# A Three-Helix Contact Surface against a MarR-Family Regulator

## The site and the starting complex

The target is a DNA-binding MarR-family transcriptional regulator from Gammaproteobacteria. MarR-family proteins typically bind DNA as dimers and control gene expression.

The site poses a mixed chemical problem. Its floor is largely helical and lined with aliphatic and aromatic side chains, which favor a greasy partner. Around that floor lie lysines, acidic residues and an asparagine, and a glycine-containing stretch exposes backbone that can hydrogen-bond. A binder must therefore bury apolar surface while satisfying polar groups close by. Structures and outcomes alike are computed here; no experiment has yet tested any of these effects.

Target sequence: MEKRLFFLLNMSQHRLYKHVDQRSEKDLGVTIKQLAALYLLAKNEGCQLKAMCDGLGLNNSAVTGLTQRLEKNALIRREACSIDRRASQLYLTEKGQSKIEAAAPLLQEMNEAIQGEFSDEEITIVTRFLNHLMERF

The binder is a helical minibinder of 90 residues.

Starting binder sequence: SPLTRAELEAIGERLVNISLFLLVFYGPESPGVQRAAYRMMANVGMVAINAEDDLSARFFEELYERLRRVYRSHGIDIPEDFAEFKRRNQ

Computed backbone of the complex, before any changes:
Amino acid sequence: MEKRLFFLLNMSQHRLYKHVDQRSEKDLGVTIKQLAALYLLAKNEGCQLKAMCDGLGLNNSAVTGLTQRLEKNALIRREACSIDRRASQLYLTEKGQSKIEAAAPLLQEMNEAIQGEFSDEEITIVTRFLNHLMERF
Amino acid sequence: SPLTRAELEAIGERLVNISLFLLVFYGPESPGVQRAAYRMMANVGMVAINAEDDLSARFFEELYERLRRVYRSHGIDIPEDFAEFKRRNQ
Repeated sequence: MEKRLFFLLNMSQHRLYKHVDQRSEKDLGVTIKQLAALYLLAKNEGCQLKAMCDGLGLNNSAVTGLTQRLEKNALIRREACSIDRRASQLYLTEKGQSKIEAAAPLLQEMNEAIQGEFSDEEITIVTRFLNHLMERF
Repeated sequence: SPLTRAELEAIGERLVNISLFLLVFYGPESPGVQRAAYRMMANVGMVAINAEDDLSARFFEELYERLRRVYRSHGIDIPEDFAEFKRRNQ
């Protein structure tokens, strides 16, 4: 059993991220990165690809592939920009909006599930320790 | 020994993915997410300032601006660009 705290913290975060991403894909059909794209688009409907690159921290090639996948799954749609025909404007579909609405309770459920079989007293000790680390650095 | 470009790119990708995870999972309005964003910016900025080689220095400066764009796109106010951050911390 691993007892080195720095290693445990780093590996636990990594495994939790993968689990949440896998669960989101299984239950919602979207990854966390795809959800981030949908959230950005919900606040910026009609935006162009550059806004997605900025908000996702991805290059143009990666965002192009991601948005093509979202479009294939009918979560977004494109319209040609009337001013610049080389640019597309991105919009949520009704299905895309439904994914956003379904995501919130699922993410809350997964956050609550982190406790697992541990008692509230045990979690209080854990959170006190984690907050101690955050305060010292 | 200095990090390779491939190792630097892997670090950048991981830091962006962690940032997106927190923004999606907890939301940008969370005080915890906002504090984590400010700490990420400060840490990346200081690593850029203190970098031992030119490749690392340029990479972390670019990463600072990349993360700044990510956070601002989600509504977290990061007003200092890297030039301003560097002046304040020299």

In the starting model, binder helix 1 supplies most of the apolar contact through V16, L20, F21, V24 and F25, while its N17 and Y26 hydrogen-bond to the target's K33 and N111. Helix 2 contributes R39, at the target's C-terminal end. Helix 3 brings R66, R69, V70 and H74 to the stretch around the target's D54, G55 and G57.

## The far end of helix 3 and its polar neighbors

The first design carries the replacement H74W. In the template, binder H74 lies against the target's L40, its side chain hydrogen-bonds to the backbone of G55, and its own backbone bonds to K43. The binding of the H74W variant is predicted to be stronger than that of the template. W74 keeps all of these contacts and extends onto the target's A36 and Y39. The larger aromatic surface probably accounts for the gain, and H74W is carried forward.

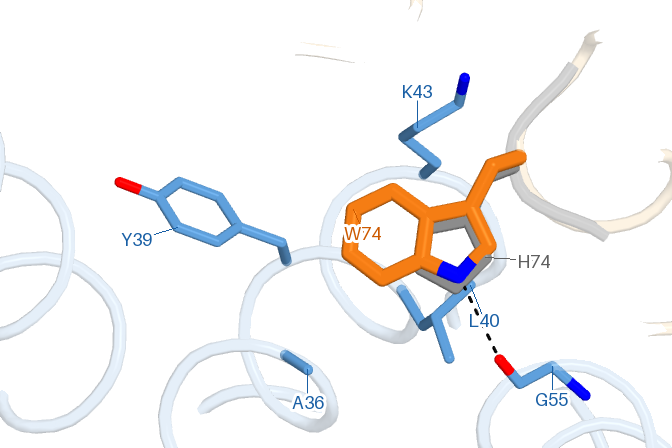
Close-up of H74W, with the old side chain gray, the new one orange and the target's A36, Y39, L40, K43 and G55 blue. Only one of the repeated predictions is pictured each time, with dashes for its possible hydrogen bonds; the description keeps to bonds found in a majority of the models.

The next design combines Y26M + R69K. Binder Y26, on helix 1, hydrogen-bonds to the target's N111 and rests against it; binder R69, on helix 3, forms a salt bridge with the target's D54. With both replacements, target binding is predicted to diminish, so the template stands. M26 has no steady contact. K69 still touches D54 but loses the salt bridge and sits near the target's K50, a like charge. Lost polar contacts plausibly explain the decline, though the pair cannot be separated.

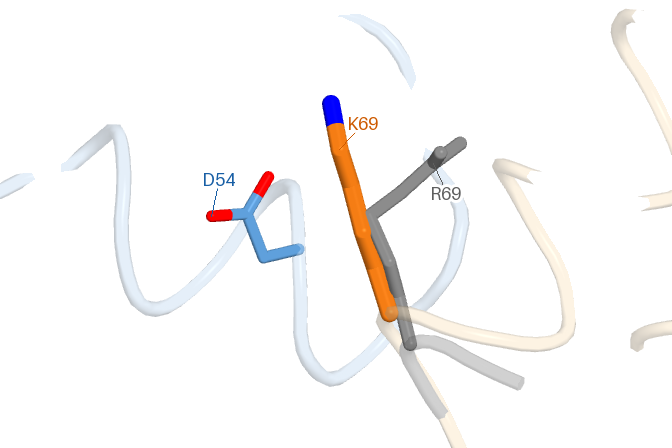
Close-up of R69K beside the target's D54.

## Positions facing away from the target

V47T + D54E alters binder helices 2 and 3; the D54 replaced here is the binder's own, not the target's. Neither residue has a steady contact with the target. The predicted verdict is an equivalent binder, and the template is retained. T47 and E54 also remain clear of the target, which fits the absence of a visible effect.

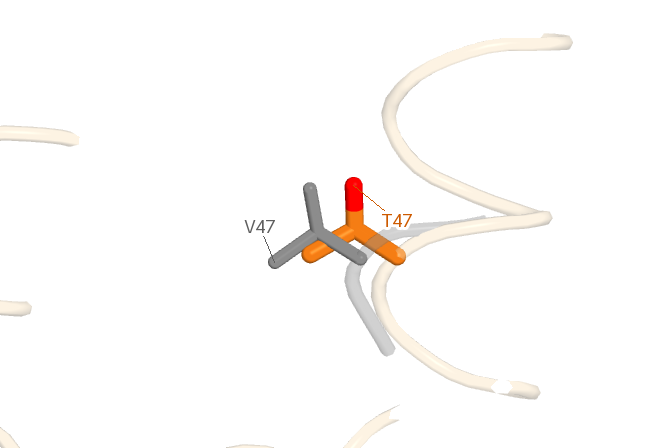
Close-up of V47T, where no target residue is close enough to be drawn.

A83E places an acid on binder helix 4, where A83 touches nothing on the target. When it is introduced, the complex is predicted to be no different, and the template is unchanged. E83 makes no steady contact either, so the added charge probably lies too far from the site to matter.

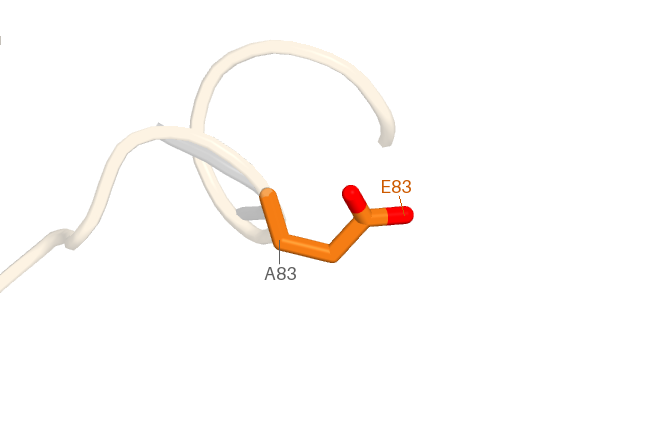
Close-up of A83E, where no target residue is close enough to be drawn.

## The phenylalanine of helix 1

F25N acts at the center of the apolar face. Binder F25 lies against the target's V20, L107, M110 and N111. The binding of the F25N variant is predicted to be far weaker than that of the template, which is kept. N25 retains only marginal contact with L107 and N111, while binder R39 gains a side-chain hydrogen bond to the backbone of the target's F137. That gain does not compensate; a small polar side chain is likely a poor substitute for apolar bulk here.

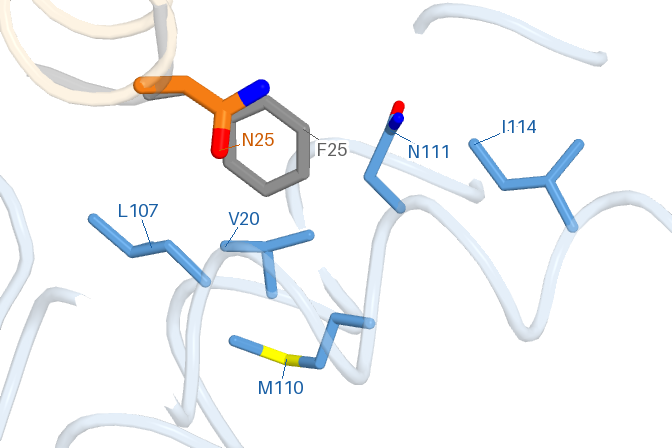
Close-up of F25N, with the target's V20, L107, M110, N111 and I114.

F25M + V70T returns to the same position and adds a change on helix 3. Binder V70 lies against the target's G55 and pairs backbone to backbone with the target's D54. For this double replacement, target binding is predicted to be preserved, though not improved, so the template stays. M25 still covers L107 and N111. T70 keeps the V70 contacts and adds side-chain hydrogen bonds to the backbones of D54 and G57, while R39 loses its bond to the backbone of M134. Methionine probably serves because it remains apolar and sizeable, although a benefit from T70 could be masking a small cost.

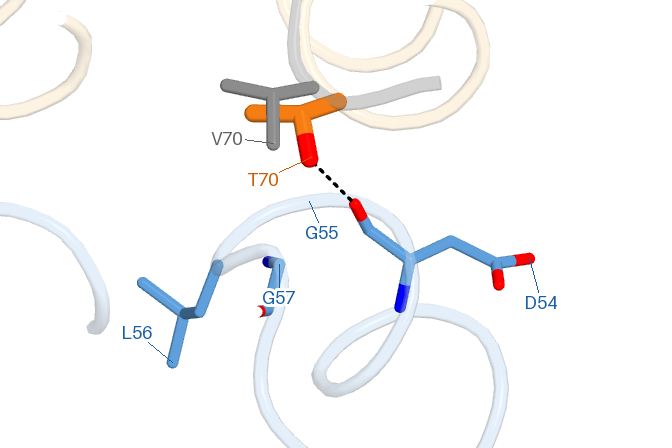
Close-up of V70T, with the target's D54, G55, L56 and G57.

## Sites beside the contact surface

S19A removes a hydroxyl from binder helix 1 at a position without steady target contact. The predicted verdict is an equivalent binder, and the template remains. A19 also touches nothing, yet the backbone hydrogen bond from W74 to the target's K43 disappears. That bond therefore seems to contribute little on its own.

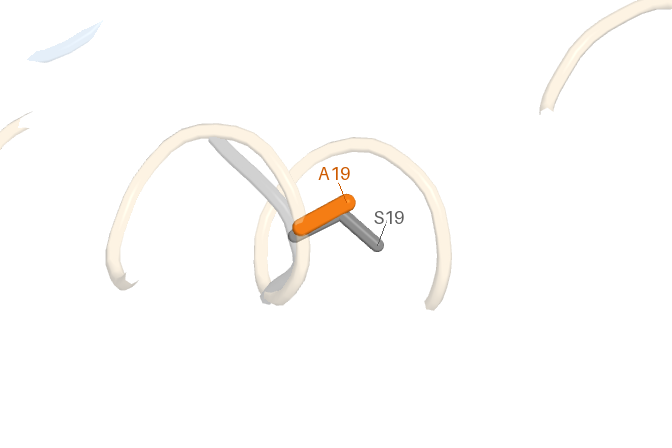
Close-up of S19A, where no target residue is close enough to be drawn.

S30D + V47T pairs a loop position with the helix 2 position already examined. Neither S30 nor V47 contacts the target. When both replacements are introduced, the complex is predicted to be tighter, and the pair joins H74W in the template. D30 and T47 make no steady contact, and F25 even loses its contact with the target's M110. The contacts do not explain the gain. V47T brought no change alongside D54E, which hints at S30D without isolating it.

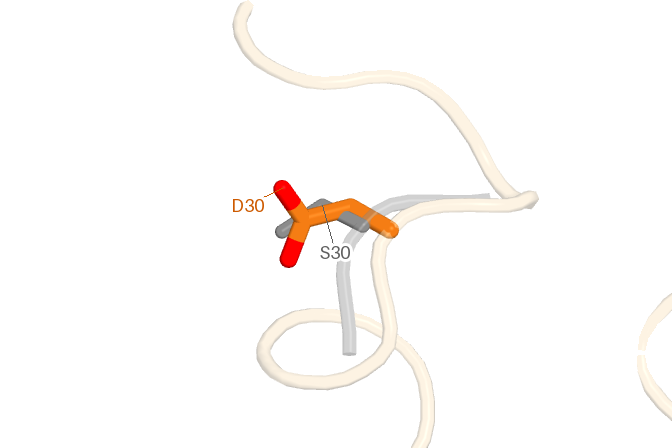
Close-up of S30D, where no target residue is close enough to be drawn.

S56T adds a methyl group on binder helix 3, again at a residue that does not reach the target. The binding of the S56T variant is predicted to be on par with that of the template, which is not replaced. T56 gains no contact, and the side-chain bond from R39 to the backbone of M134 is lost. As with F25M + V70T, losing that bond does not coincide with a predicted decline.

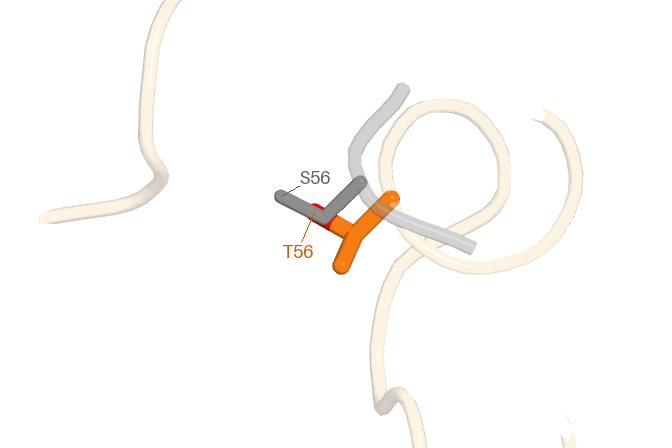
Close-up of S56T, where no target residue is close enough to be drawn.

## The glycine stretch and the valine pocket

E13N + R66Y changes helices 1 and 3. Binder E13 is only marginally in contact with the target's K33, whereas R66 lies against G57 and its side chain hydrogen-bonds to that residue's backbone. With both replacements, target binding is predicted to diminish greatly, and the template is kept. Neither N13 nor Y66 holds a steady contact. The loss of arginine's contacts at G57 is the more substantial change and the likelier cause, though E13N may contribute.

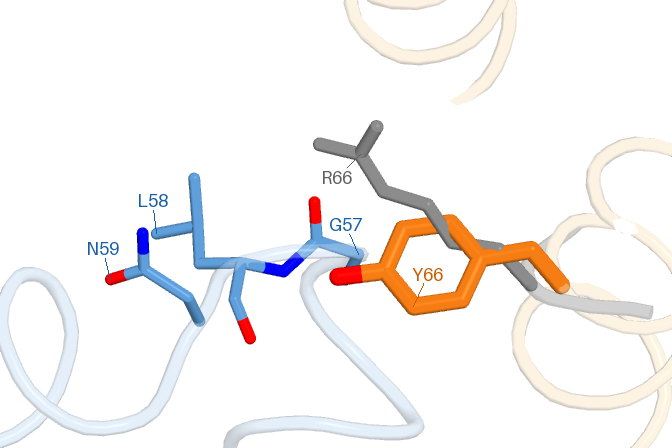
Close-up of R66Y, with the target's G57, L58 and N59.

V24M tests the middle of helix 1, where binder V24 fits among the target's I32, L35, A36 and Y39. The predicted verdict is an impaired binder, so V24 remains. M24 keeps L35, A36 and Y39 but loses I32. Both side chains are apolar, so the difference probably lies in size and shape: the longer methionine appears to suit this pocket less well.

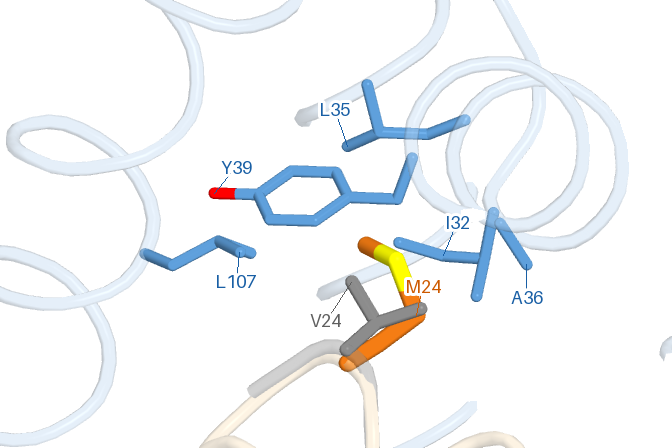
Close-up of V24M, with the target's I32, L35, A36, Y39 and L107.

N17S shortens a polar side chain on helix 1. Binder N17 hydrogen-bonds to the target's K33. When serine takes its place, the complex is predicted to be no different, and the template carries on with N17. S17 has no steady contact, so the bond to K33 seems to add little to the predicted binding, perhaps because it is a single polar contact.

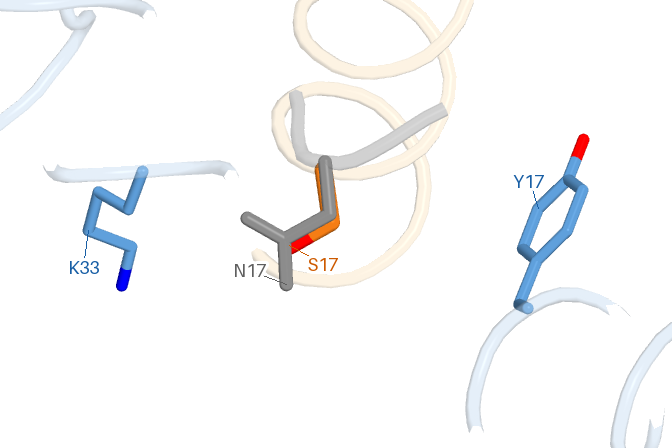
Close-up of N17S, with the target's Y17 and K33.

V16G + V70T changes two residues near the glycine stretch. Binder V16 lies against the target's G57; V70 touches G55 and pairs with the backbone of D54. The binding of this variant is predicted to be weaker than that of the template, which is retained. G16 makes no steady contact. T70 keeps the V70 contacts and adds side-chain bonds to the backbones of D54 and G57, but R66 loses its bond to G57 and R69 comes near the like-charged K50. Since V70T was tolerated alongside F25M, the missing side chain at position 16 is the likelier weakness, though not an isolated one.

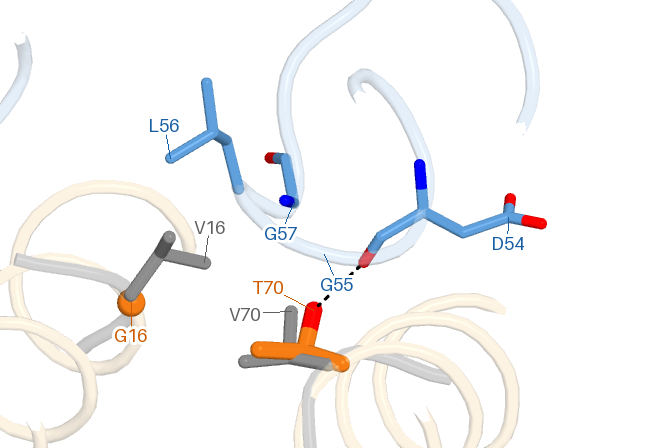
Close-up of V70T and V16G, with the target's D54, G55, L56 and G57.

## The tyrosine, the arginines and the outer helix

Y26Q isolates position 26 on helix 1, where the binder's tyrosine hydrogen-bonds to the target's N111. For this single replacement, target binding is predicted to diminish greatly, and Y26 is kept. Q26 makes no steady contact. Glutamine can also hydrogen-bond, so polarity alone does not seem sufficient; the aromatic ring of tyrosine probably matters as well.

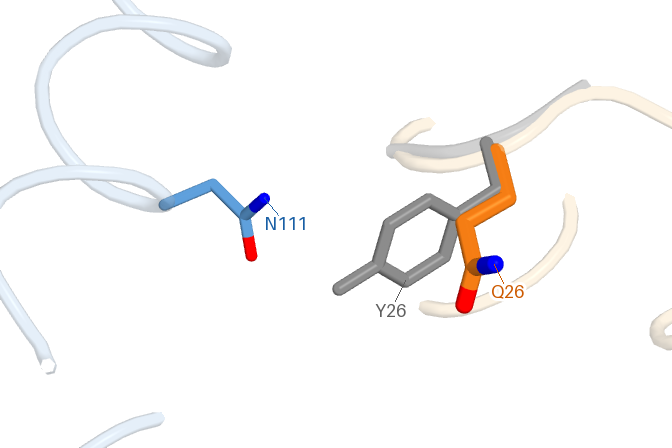
Close-up of Y26Q beside the target's N111.

R39K + V70N changes helices 2 and 3. Binder R39 hydrogen-bonds through its side chain to the backbone of the target's M134, and V70 makes the contacts already described. The predicted verdict is a severely impaired binder, and the template stands. K39 has only slight contact with M134. N70 retains the backbone pairing with D54 and gains a side-chain bond to the backbone of G55, but no longer lies against that glycine. Lost apolar contact at position 70 may contribute, yet the two effects cannot be divided.

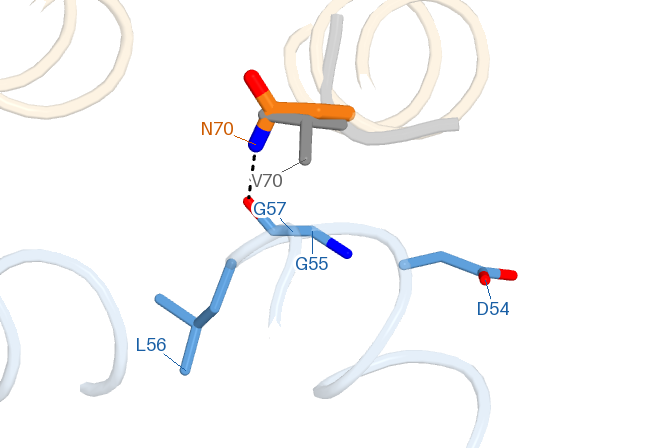
Close-up of V70N, with the target's D54, G55, L56 and G57.

F21M + R66D alters an apolar and a basic residue. Binder F21 lies against the target's Y17 and V20, and R66 holds G57. When both are replaced, the complex is predicted to be weaker, so neither is adopted. M21 keeps Y17 and V20 and adds I32, while D66 loses G57 and sits at the margin of the target's D54. An acid near another acid is a likely liability, although a cost from F21M cannot be excluded.

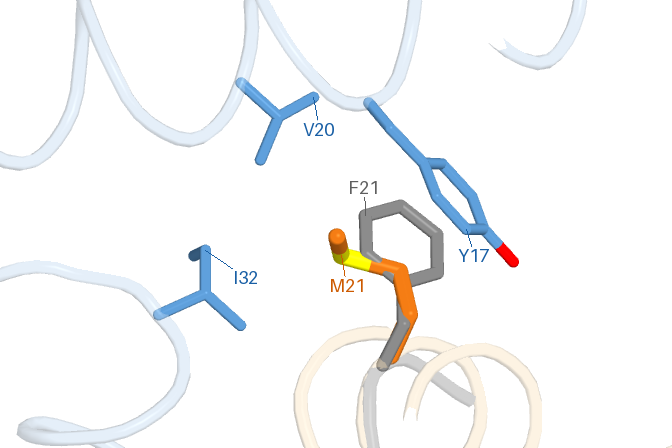
Close-up of F21M, with the target's Y17, V20 and I32.

A57R + E80L changes binder helix 3 and a loop, at residues that do not contact the target. The binding of this variant is predicted to be on par with that of the template, which stays in place. R57 and L80 also remain out of contact, consistent with the lack of effect.

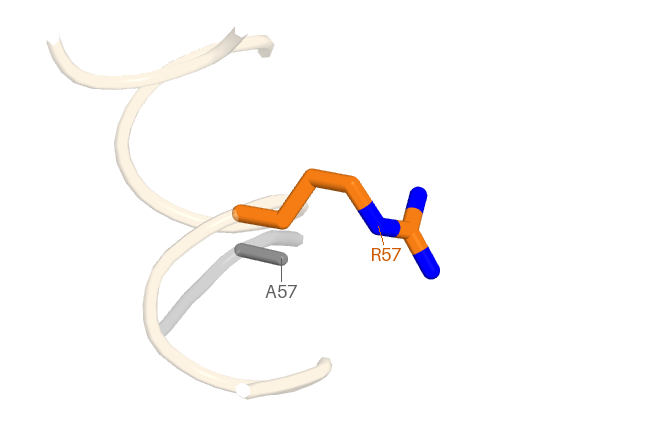
Close-up of A57R, where no target residue is close enough to be drawn.

## The resulting complex and what the target wants

The best design overall carries H74W + S30D + V47T and is predicted to bind far better than the starting design.

Final binder sequence: SPLTRAELEAIGERLVNISLFLLVFYGPEDPGVQRAAYRMMANVGMTAINAEDDLSARFFEELYERLRRVYRSWGIDIPEDFAEFKRRNQ

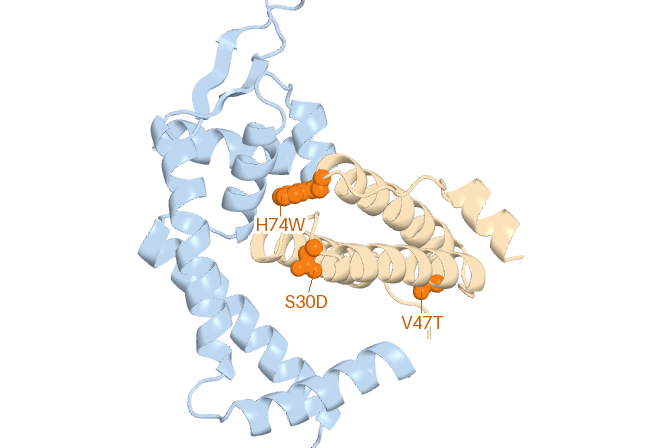
The whole final complex, with the target pale blue, the binder pale orange and the side chains that differ from the start shown as orange spheres.

The predictions favor an apolar face on helix 1 that is matched to each pocket. Position 25 needs apolar bulk: phenylalanine serves, methionine appears tolerable, and asparagine is strongly disfavored. Position 24 favors compact valine over methionine. Position 16 probably needs a side chain to cover the target's G57, though glycine was tried there only in company. Position 26 favors tyrosine, with glutamine clearly poor; methionine also fared badly, but alongside R69K.

On helix 3, a broad aromatic at position 74 is favored over the target's A36, Y39 and L40. Arginine at position 66 suits the exposed backbone of G57, and both designs that replaced it are predicted to be weaker, each with a second change. Arginine at position 69 pairs with the target's D54, but its separate value is unresolved. Position 70 accepts threonine in one pairing, while asparagine appears only in a much weaker double replacement. At position 39, arginine is the cautious choice, since its bond to M134 can vanish without a predicted loss.

Not every hydrogen bond deserves equal protection: the one from N17 to the target's K33 appears dispensable. Changes away from the interface are mostly neutral, yet S30D + V47T shows that a predicted gain can arise without a new contact to explain it. The predictions advise against small polar residues in the apolar center, acids near the target's D54, and the loss of the tyrosine that meets N111.